Designing a minibinder against a TlpA family disulfide reductase

Our target was a TlpA family protein disulfide reductase from Sandaracinus amylolyticus, a relative of thioredoxin. The site ran from the loop carrying its Trp-Cys-Gly-Pro-Cys motif across two neighbouring loops and a strand, offering nonpolar patches, exposed backbone and several charged side chains.

Target sequence: MSTPSAVAAPTERSGASGGGGVGPLRFGEAAPPIAAQRLSGEDGVSLEDLRGRVIVLDFWATWCGPCRAIMPTLDDMHRRHHGAGLTVLGIARESEGALRGHLAEHPVGYTVARDVGGTLSRYGVRAIPMMVVIDRHGQVRDVVVGVDGASMARLDGLVQRLLAEPAH

The 80-residue starting binder: MTEEEARRFRVIERTAEEIIRRREAGEDVTALEFDFHGSHVVVRRRTPHRFFVQIRAPSGNLTQFMLLPGGSWDSDAEAQ

The predicted pose of the binder on its target:
């Protein structure tokens, strides 16, 4: 079976870590490595550099309408939570020129990076936007494929809960 | 994503493959629609390898994404 495994819905129970996953991603387990070239923003782009922060990875592309539609929402989340320890990191596999051109016309405050080392493949990306929520310890806590208003509110709620967890 | 959502995703992928097959057979099909446990799903071809997907839940909630069937992300994404 070559189809991706089910994405476990964000649960309302505490301790939703462990069990379940999406493709190569396992909830409660270490996120795969990120190999990316930062194009804009201030945050690091490796899991090692971001340890202790809550991370929302946004896998996207400049040609993806739904991806572009959620950029203002992600930018708002960045503005509201960055100081509390959130990194929003947009990752795309496109040429540097295409990405820089798009960002010049549609800037965001959060960090945007170009995949340079198979990051999308390691995360099993087959549809976009795909967001992966990673806690302060580098563990995958949720995966959202495709987005809507309810999904974005749920993601924001999870981020707030994870920011309230101790860094260690 | 629930197990039910994952099953829906697999049906969506097969639907995109069906559009490809019908077009290869000469049919002028650009979109297929189906119901899945009360949700209405549209799979619409944008390019030979990129599909727009829209899911409308019974609540009216609308979920949208782009699908790349066949898994070859790098070459299509880097081209445009």

The binder met this site mainly with its fourth strand, flanked by its two helices. Every structure and outcome here was computed from models of the interface, and none was measured. Each round changed the best design so far, and substitutions always refer to the binder.

Round 1. We began with E3L/E13W/G70E/Q80W. Of the old residues, only Glu13 steadily touched the target, through a salt bridge to its Arg126. For this variant, the predicted strength of binding shrank. The binder shifted, with its Trp13 resting on target Arg126 and its Trp80 on target Trp63. The added aromatic packing may not have repaid the lost charge pair, though four changes blurred the cause.

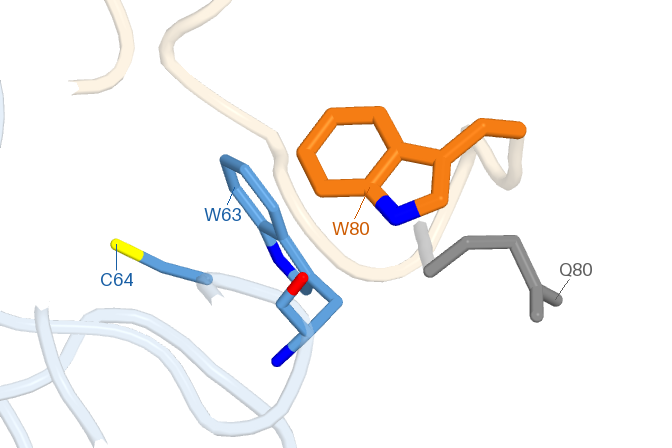
Q80W beside target Trp63 and Cys64, with the old binder overlaid on the new pose, the old side chain gray, the new one orange and target residues blue. Here and below, any dashes link polar atoms that lie close in one sampled model; a bond that most other predictions lack is treated as absent in the text.

Round 2. Next came E13K/R50M/L67M. Besides the Glu13 bridge, this altered two strand residues: Arg50, which lay against target Trp63, and Leu67, which grazed target Arg126 and Ala127. In silico, affinity fell. The new methionines packed on target Trp63 and Ala127, but the binder's Lys13 found no partner. Putting a positive charge near an arginine was a plausible cost.

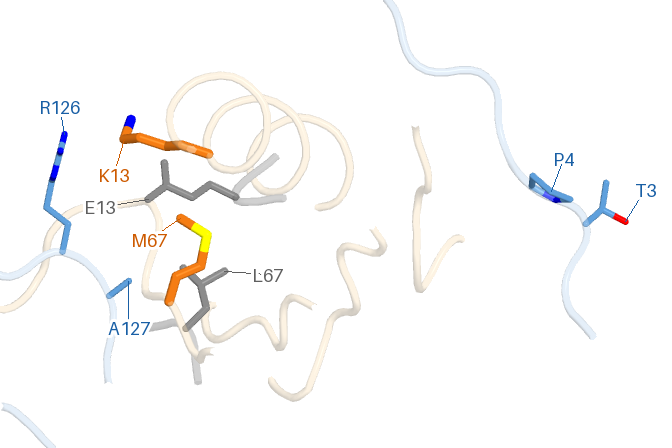
L67M and E13K with target Thr3, Pro4, Arg126 and Ala127.

Round 3. In E13Y/N61Q/A77H/E78D, the contacts at stake were the Glu13 bridge and Asn61's hydrogen bond to target Asp148. Judged against the best design so far, predicted binding was about unchanged, and we kept the original. The binder's Tyr13 hydrogen-bonded to target Arg126, while its Gln61 merely packed on Asp148. A neutral polar partner may have served that arginine adequately.

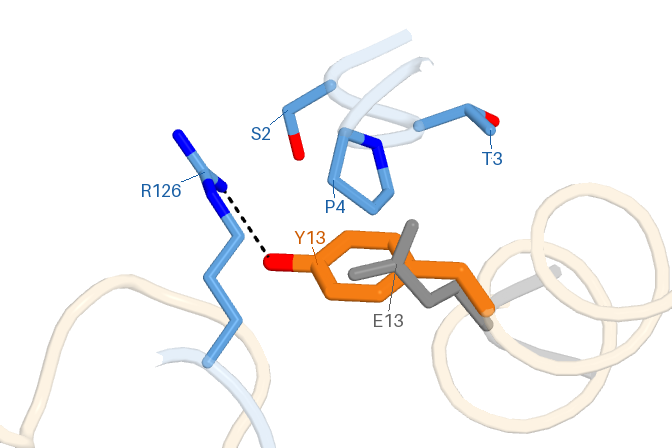
E13Y with target Ser2, Thr3, Pro4 and Arg126.

Round 4. L68I came alone. Leu68, on the fourth strand, packed against target Trp63 and paired its backbone with target Arg126. The computed strength of binding grew, and L68I was carried forward. Isoleucine kept both contacts, and in the shifted pose the binder's Gln64 gained a backbone hydrogen bond with target Val147. Side chains that branch close to the backbone favor strands, so isoleucine perhaps steadied this edge.

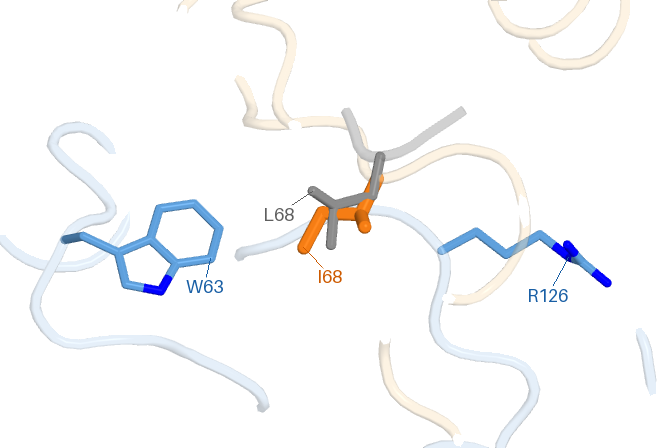
L68I with target Trp63 and Arg126.

Round 5. In A6R/I12V/M66I, only Met66 had a steady contact to lose: it covered target Trp63 and Cys64 and paired backbones with target Ile128. In silico, affinity rose, and all three substitutions were adopted. Ile66 kept those contacts and also reached target Pro66, while the binder's Glu5 formed a salt bridge with target Arg154. A compact nonpolar group probably suited this patch, although its share of the gain was not isolated.

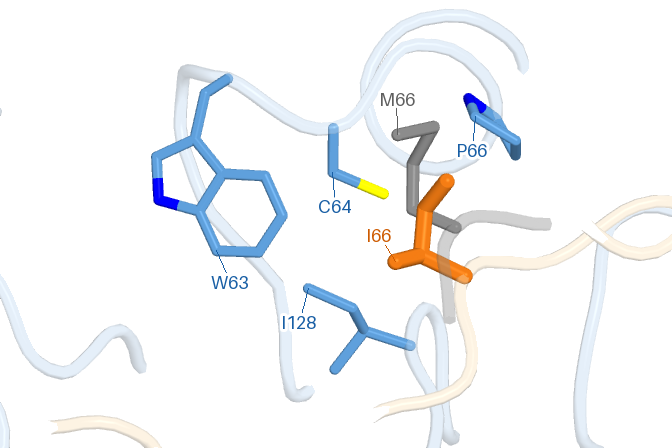
M66I with target Trp63, Cys64, Pro66 and Ile128.

Round 6. E5Q/E13R/E18I/I66P replaced that Ile66, the two glutamates bridging to target Arg154 and Arg126, and the non-contacting Glu18. Against the best design so far, predicted binding was greatly diminished. The variant could not be placed reliably on the target. Proline lacks the amide hydrogen used in strand pairing, and both salt-bridging acids were gone, so there were several likely causes.

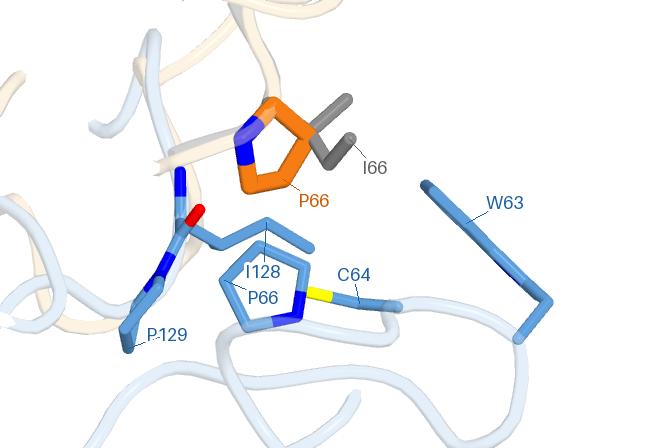
I66P overlaid on the earlier design's pose, with target Trp63, Cys64, Pro66, Ile128 and Pro129.

Round 7. R8K/I20L/Q64P/I66Q changed two helix residues without steady contacts, along with Ile66 and Gln64. Both of the latter touched target Pro66, and they paired backbones with target Ile128 and Val147 respectively. The modelled strength of binding shrank sharply. The binder's Pro64 lost the Val147 bond, and its Gln66 kept the Ile128 bond but no longer reached target Pro66. Broken pairing and a polar group on a nonpolar patch could each have contributed.

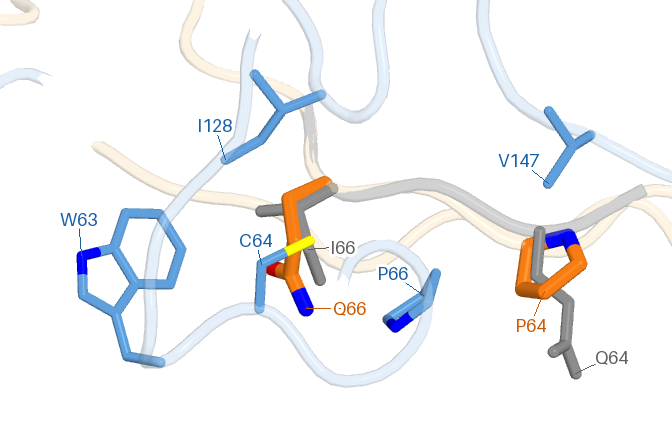
I66Q and Q64P with target Trp63, Cys64, Pro66, Ile128 and Val147.

Round 8. Then came M1R/R14L/T15K. Met1 nestled among target Val22, Val143 and Val145, with backbone bonds to Asp142 and Val143, while Arg14 lay by target Thr11 and Arg13. In silico, affinity dropped. The binder's Arg1 bridged to target Asp142 but sat close to the like-charged Arg154, which lost its bridge to binder Glu5. The valine cluster seemed to prefer a nonpolar visitor.

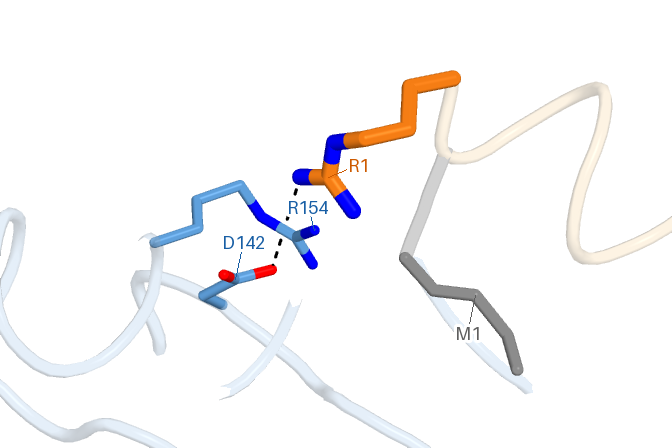
M1R with target Asp142 and Arg154, the old binder overlaid on the new pose.

Round 9. In E5Y/R10T/E33H, Glu5 had bridged to target Arg154, Arg10 had touched target Ala16, and Glu33 had brushed target Pro4. Compared with the best design so far, computed binding was diminished. Tyr5 hydrogen-bonded to target Ser151 instead, the other two made no steady contact, and the binder's Met1 lost its backbone bonds. Without the charge pair, the start of the first helix may have been less well held.

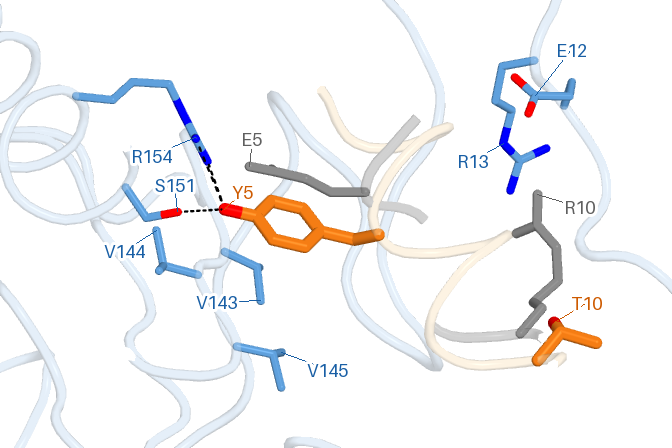
E5Y and R10T with target residues including Glu12, Arg13, Ser151 and Arg154.

Round 10. E13I/E33Q/F36L/Q64E revisited Glu13, Glu33 and Gln64, partners of target Arg126, Pro4 and Val147, and changed the non-contacting Phe36. The predicted strength of binding persisted, and nothing was adopted. Ile13 packed on target Arg126, Glu64 kept the backbone pairing, and Gln33 engaged the target's N-terminal tail from Pro4 to Val7. So the Glu13 bridge was dispensable here, possibly offset by the tail contacts.

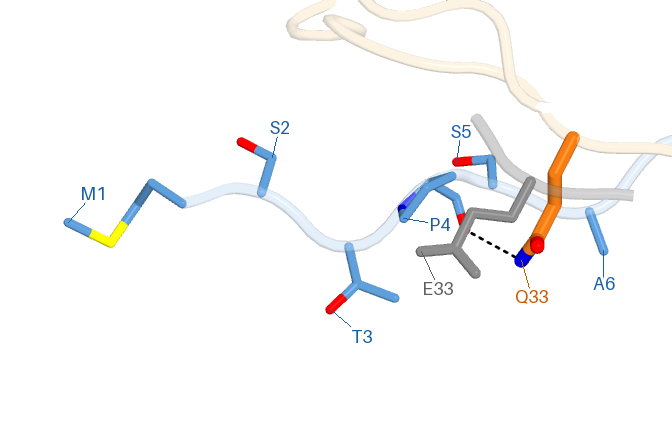
E33Q with the target's tail from Met1 to Ala6.

Round 11. F65V was a single substitution in the fourth strand, where Phe65 spanned target Ala127, Val145 and Gly146. In silico, it lowered affinity. Valine kept Ala127 and Gly146 and touched target Ile128, but fell short of Val145. Although valine favors strands, this position apparently needed the ring's breadth.

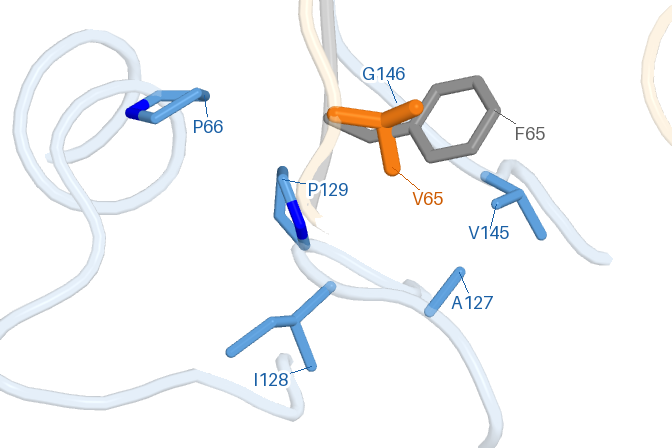
F65V with target residues including Ala127, Ile128, Val145 and Gly146.

Round 12. In R7E/V11A/E78D, Arg7 and Val11 only skimmed target Glu12 and Pro10, and Glu78 had no steady partner. Judged against the best design so far, modelled binding was much the same, so that design stayed. None of the replacements held a contact, as might be expected of peripheral positions.

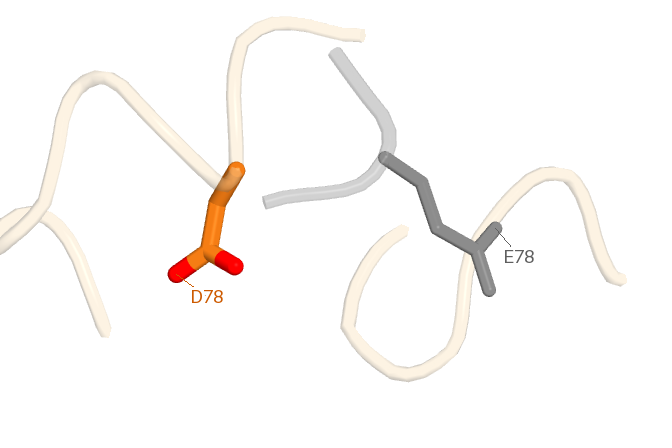
E78D, with the old binder overlaid on the new pose and no target residue near enough to draw.

Round 13. F9L/R10E/R14L/W73A involved Phe9, on target Arg126 and Ala127, and Arg10 and Arg14, on the target's tail. It also replaced Trp73, in the second helix, which touched target Trp63, Arg93, Leu120, Val125 and Ile128. The predicted strength of binding grew, and all four were carried forward. Ala73 and Glu10 made no steady contact, but the pose shifted: Leu9 settled on target Val22 and Val145, Leu14 met target Pro10, and the binder's Arg8 bonded to the Val145 backbone. Shedding the tryptophan may have let the first helix seat better, but no substitution was tested alone.

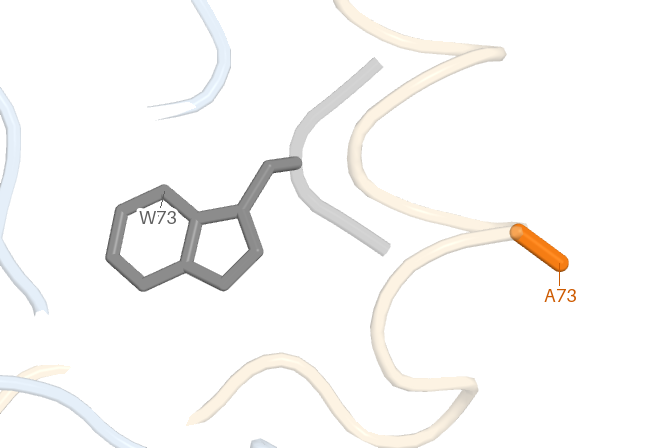
W73A, with the old binder overlaid on the new pose and no target residue near enough to draw.

Round 14. R8Y replaced an arginine that now bridged to target Asp148 and hydrogen-bonded to Ser151 and the backbone of Val145 and Gly146. In silico, affinity was essentially unaltered, and arginine stayed. Tyrosine packed against target Asp148 and hydrogen-bonded to it. Together with small gains nearby, that perhaps made up for the lost network.

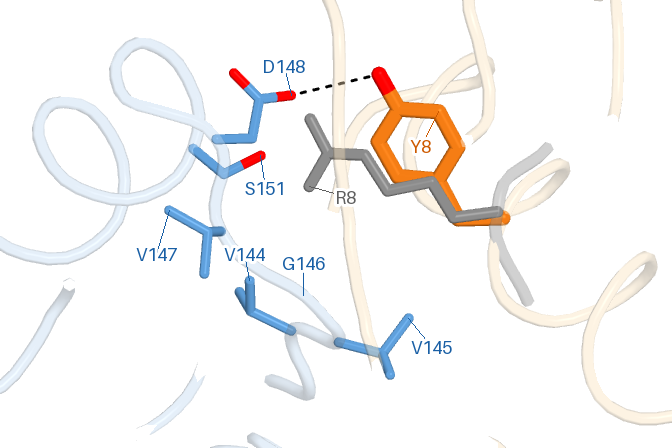
R8Y with target residues including Val145, Gly146, Asp148 and Ser151.

Round 15. E13L/E33R/L67E changed the Glu13 bridge to target Arg126, Glu33 near target Ala6, and Leu67, which lightly touched target Arg126 and Ala127. Against the best design so far, predicted binding was severely diminished. No trustworthy pose emerged, so contacts could not explain it. Since isoleucine at 13 had been tolerated in round 10, a charge at 67 beside the paired backbone was one suspect.

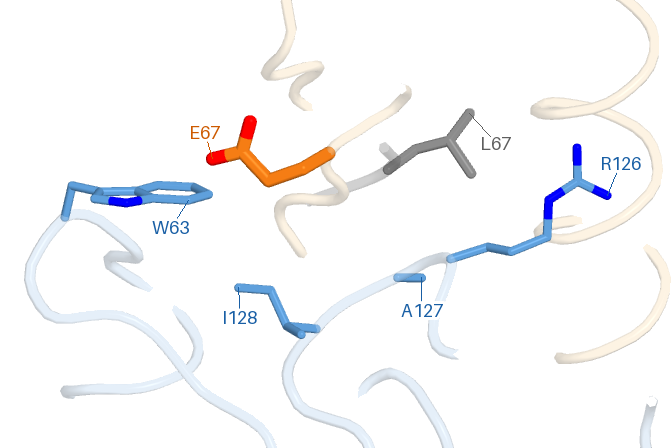
L67E overlaid on the earlier design's pose, with target Trp63, Arg126, Ala127 and Ile128.

Round 16. In R50M/I68M/G71L, Arg50 had rested on target Trp63, Ile68 had paired with the target's Arg126 backbone, and Gly71 had grazed that loop. The computed strength of binding shrank. Met50 still touched Trp63, and Met68 kept the pairing while spreading over target Arg126 to Ile128, but the binder's Glu5 lost target Val144 and Ser151. Giving up the branched strand residue or the flexible loop glycine may have unsettled the pose.

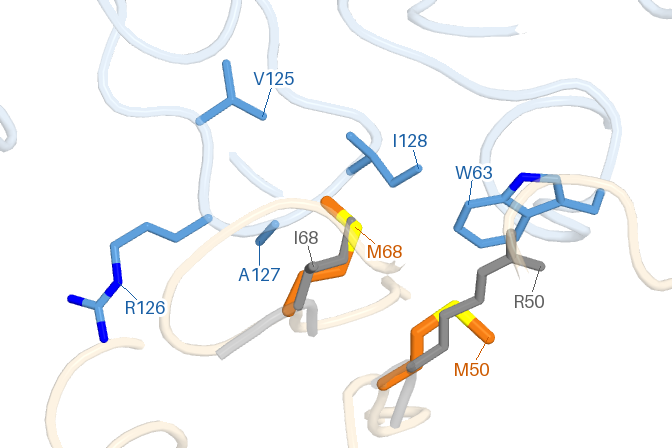
I68M and R50M with target Trp63 and Val125 to Ile128.

Round 17. L9N/A31E/R50S replaced Leu9 on target Val22 and Val145, Ala31 at the fringe of the target's tail, and Arg50 on target Trp63. In silico, affinity held about level, and the design was left as it was. Asn9 kept only Val22 and Ser50 lost contact, while the binder's Glu78 reached Trp63. Neither Leu9 nor Arg50 appeared indispensable.

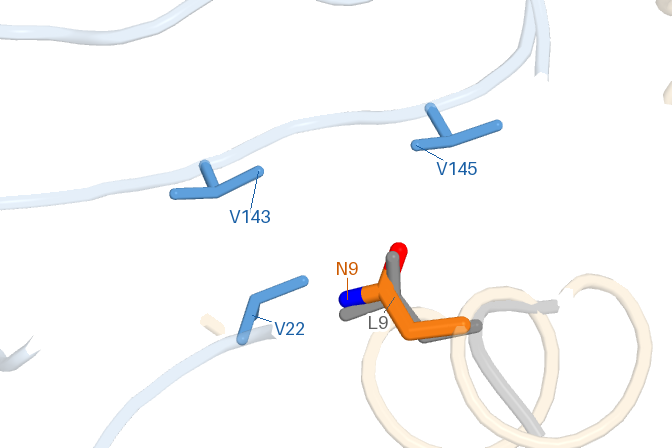
L9N with target Val22, Val143 and Val145.

Round 18. In E5D/L67W/I68V, Glu5 had engaged target Val144, Ser151 and Arg154, while Leu67 and Ile68 lay along the target's Arg126 loop. Judged against the best design so far, predicted binding was diminished. Trp67 packed on that loop and Val68 kept the backbone pairing, but Asp5 touched nothing steadily, and the binder's Arg8 lost its bonds to the target backbone. Aspartate had the charge but probably lacked the reach.

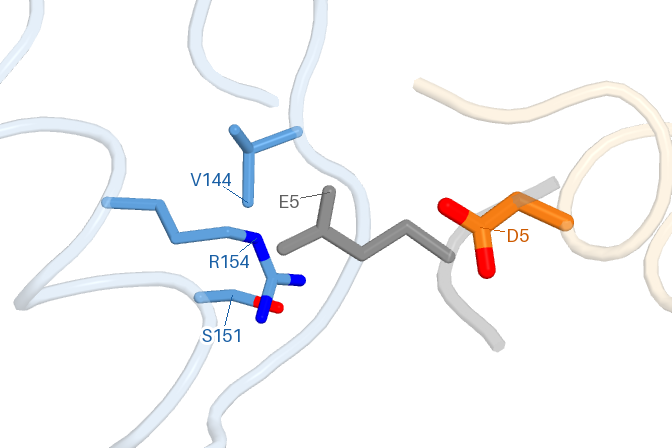
E5D with target Val144, Ser151 and Arg154.

The best design overall came from round 13 and carried A6R/F9L/R10E/I12V/R14L/M66I/L68I/W73A. Its predicted binding was far better than the starting binder's, with a confidently modelled interface.

Final sequence: MTEEERRRLEVVELTAEEIIRRREAGEDVTALEFDFHGSHVVVRRRTPHRFFVQIRAPSGNLTQFILIPGGSADSDAEAQ

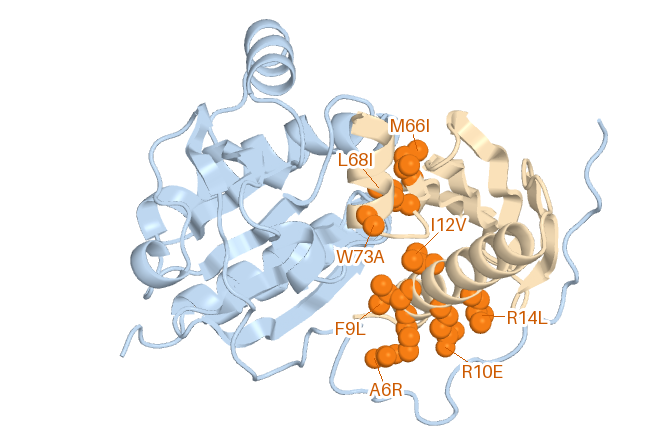
The final complex, with the target pale blue, the binder pale orange and side chains that differ from the start as orange spheres.

So what did this target want? The predictions favored a binder strand pairing its backbone with target Ile128 and Arg126 through positions 66 and 68. Isoleucine was preferred at both, over target Trp63, Cys64 and Pro66 in the first case, with a broad phenylalanine at 65 covering target Ala127, Val145 and Gly146. Single substitutions supported the choices at 65 and 68, while that at 66 rested on combinations.

Along the first helix, the models favored a nonpolar residue at 1 near the target's valines, a full-length glutamate at 5 for target Arg154 and Ser151, and a long hydrogen-bond donor, arginine or tyrosine, at 8 for target Asp148. Glutamate at 13 paired with target Arg126 but was sometimes replaceable, and the bulky tryptophan at 73 was not required.

The predictions argued against shrinking position 65 and, less certainly because these changes came in groups, against proline in the pairing strand, a polar residue at 66, positive charge at 1 or 13, and replacing Glu5 or Leu67. Extra contacts alone did not reliably improve predicted binding.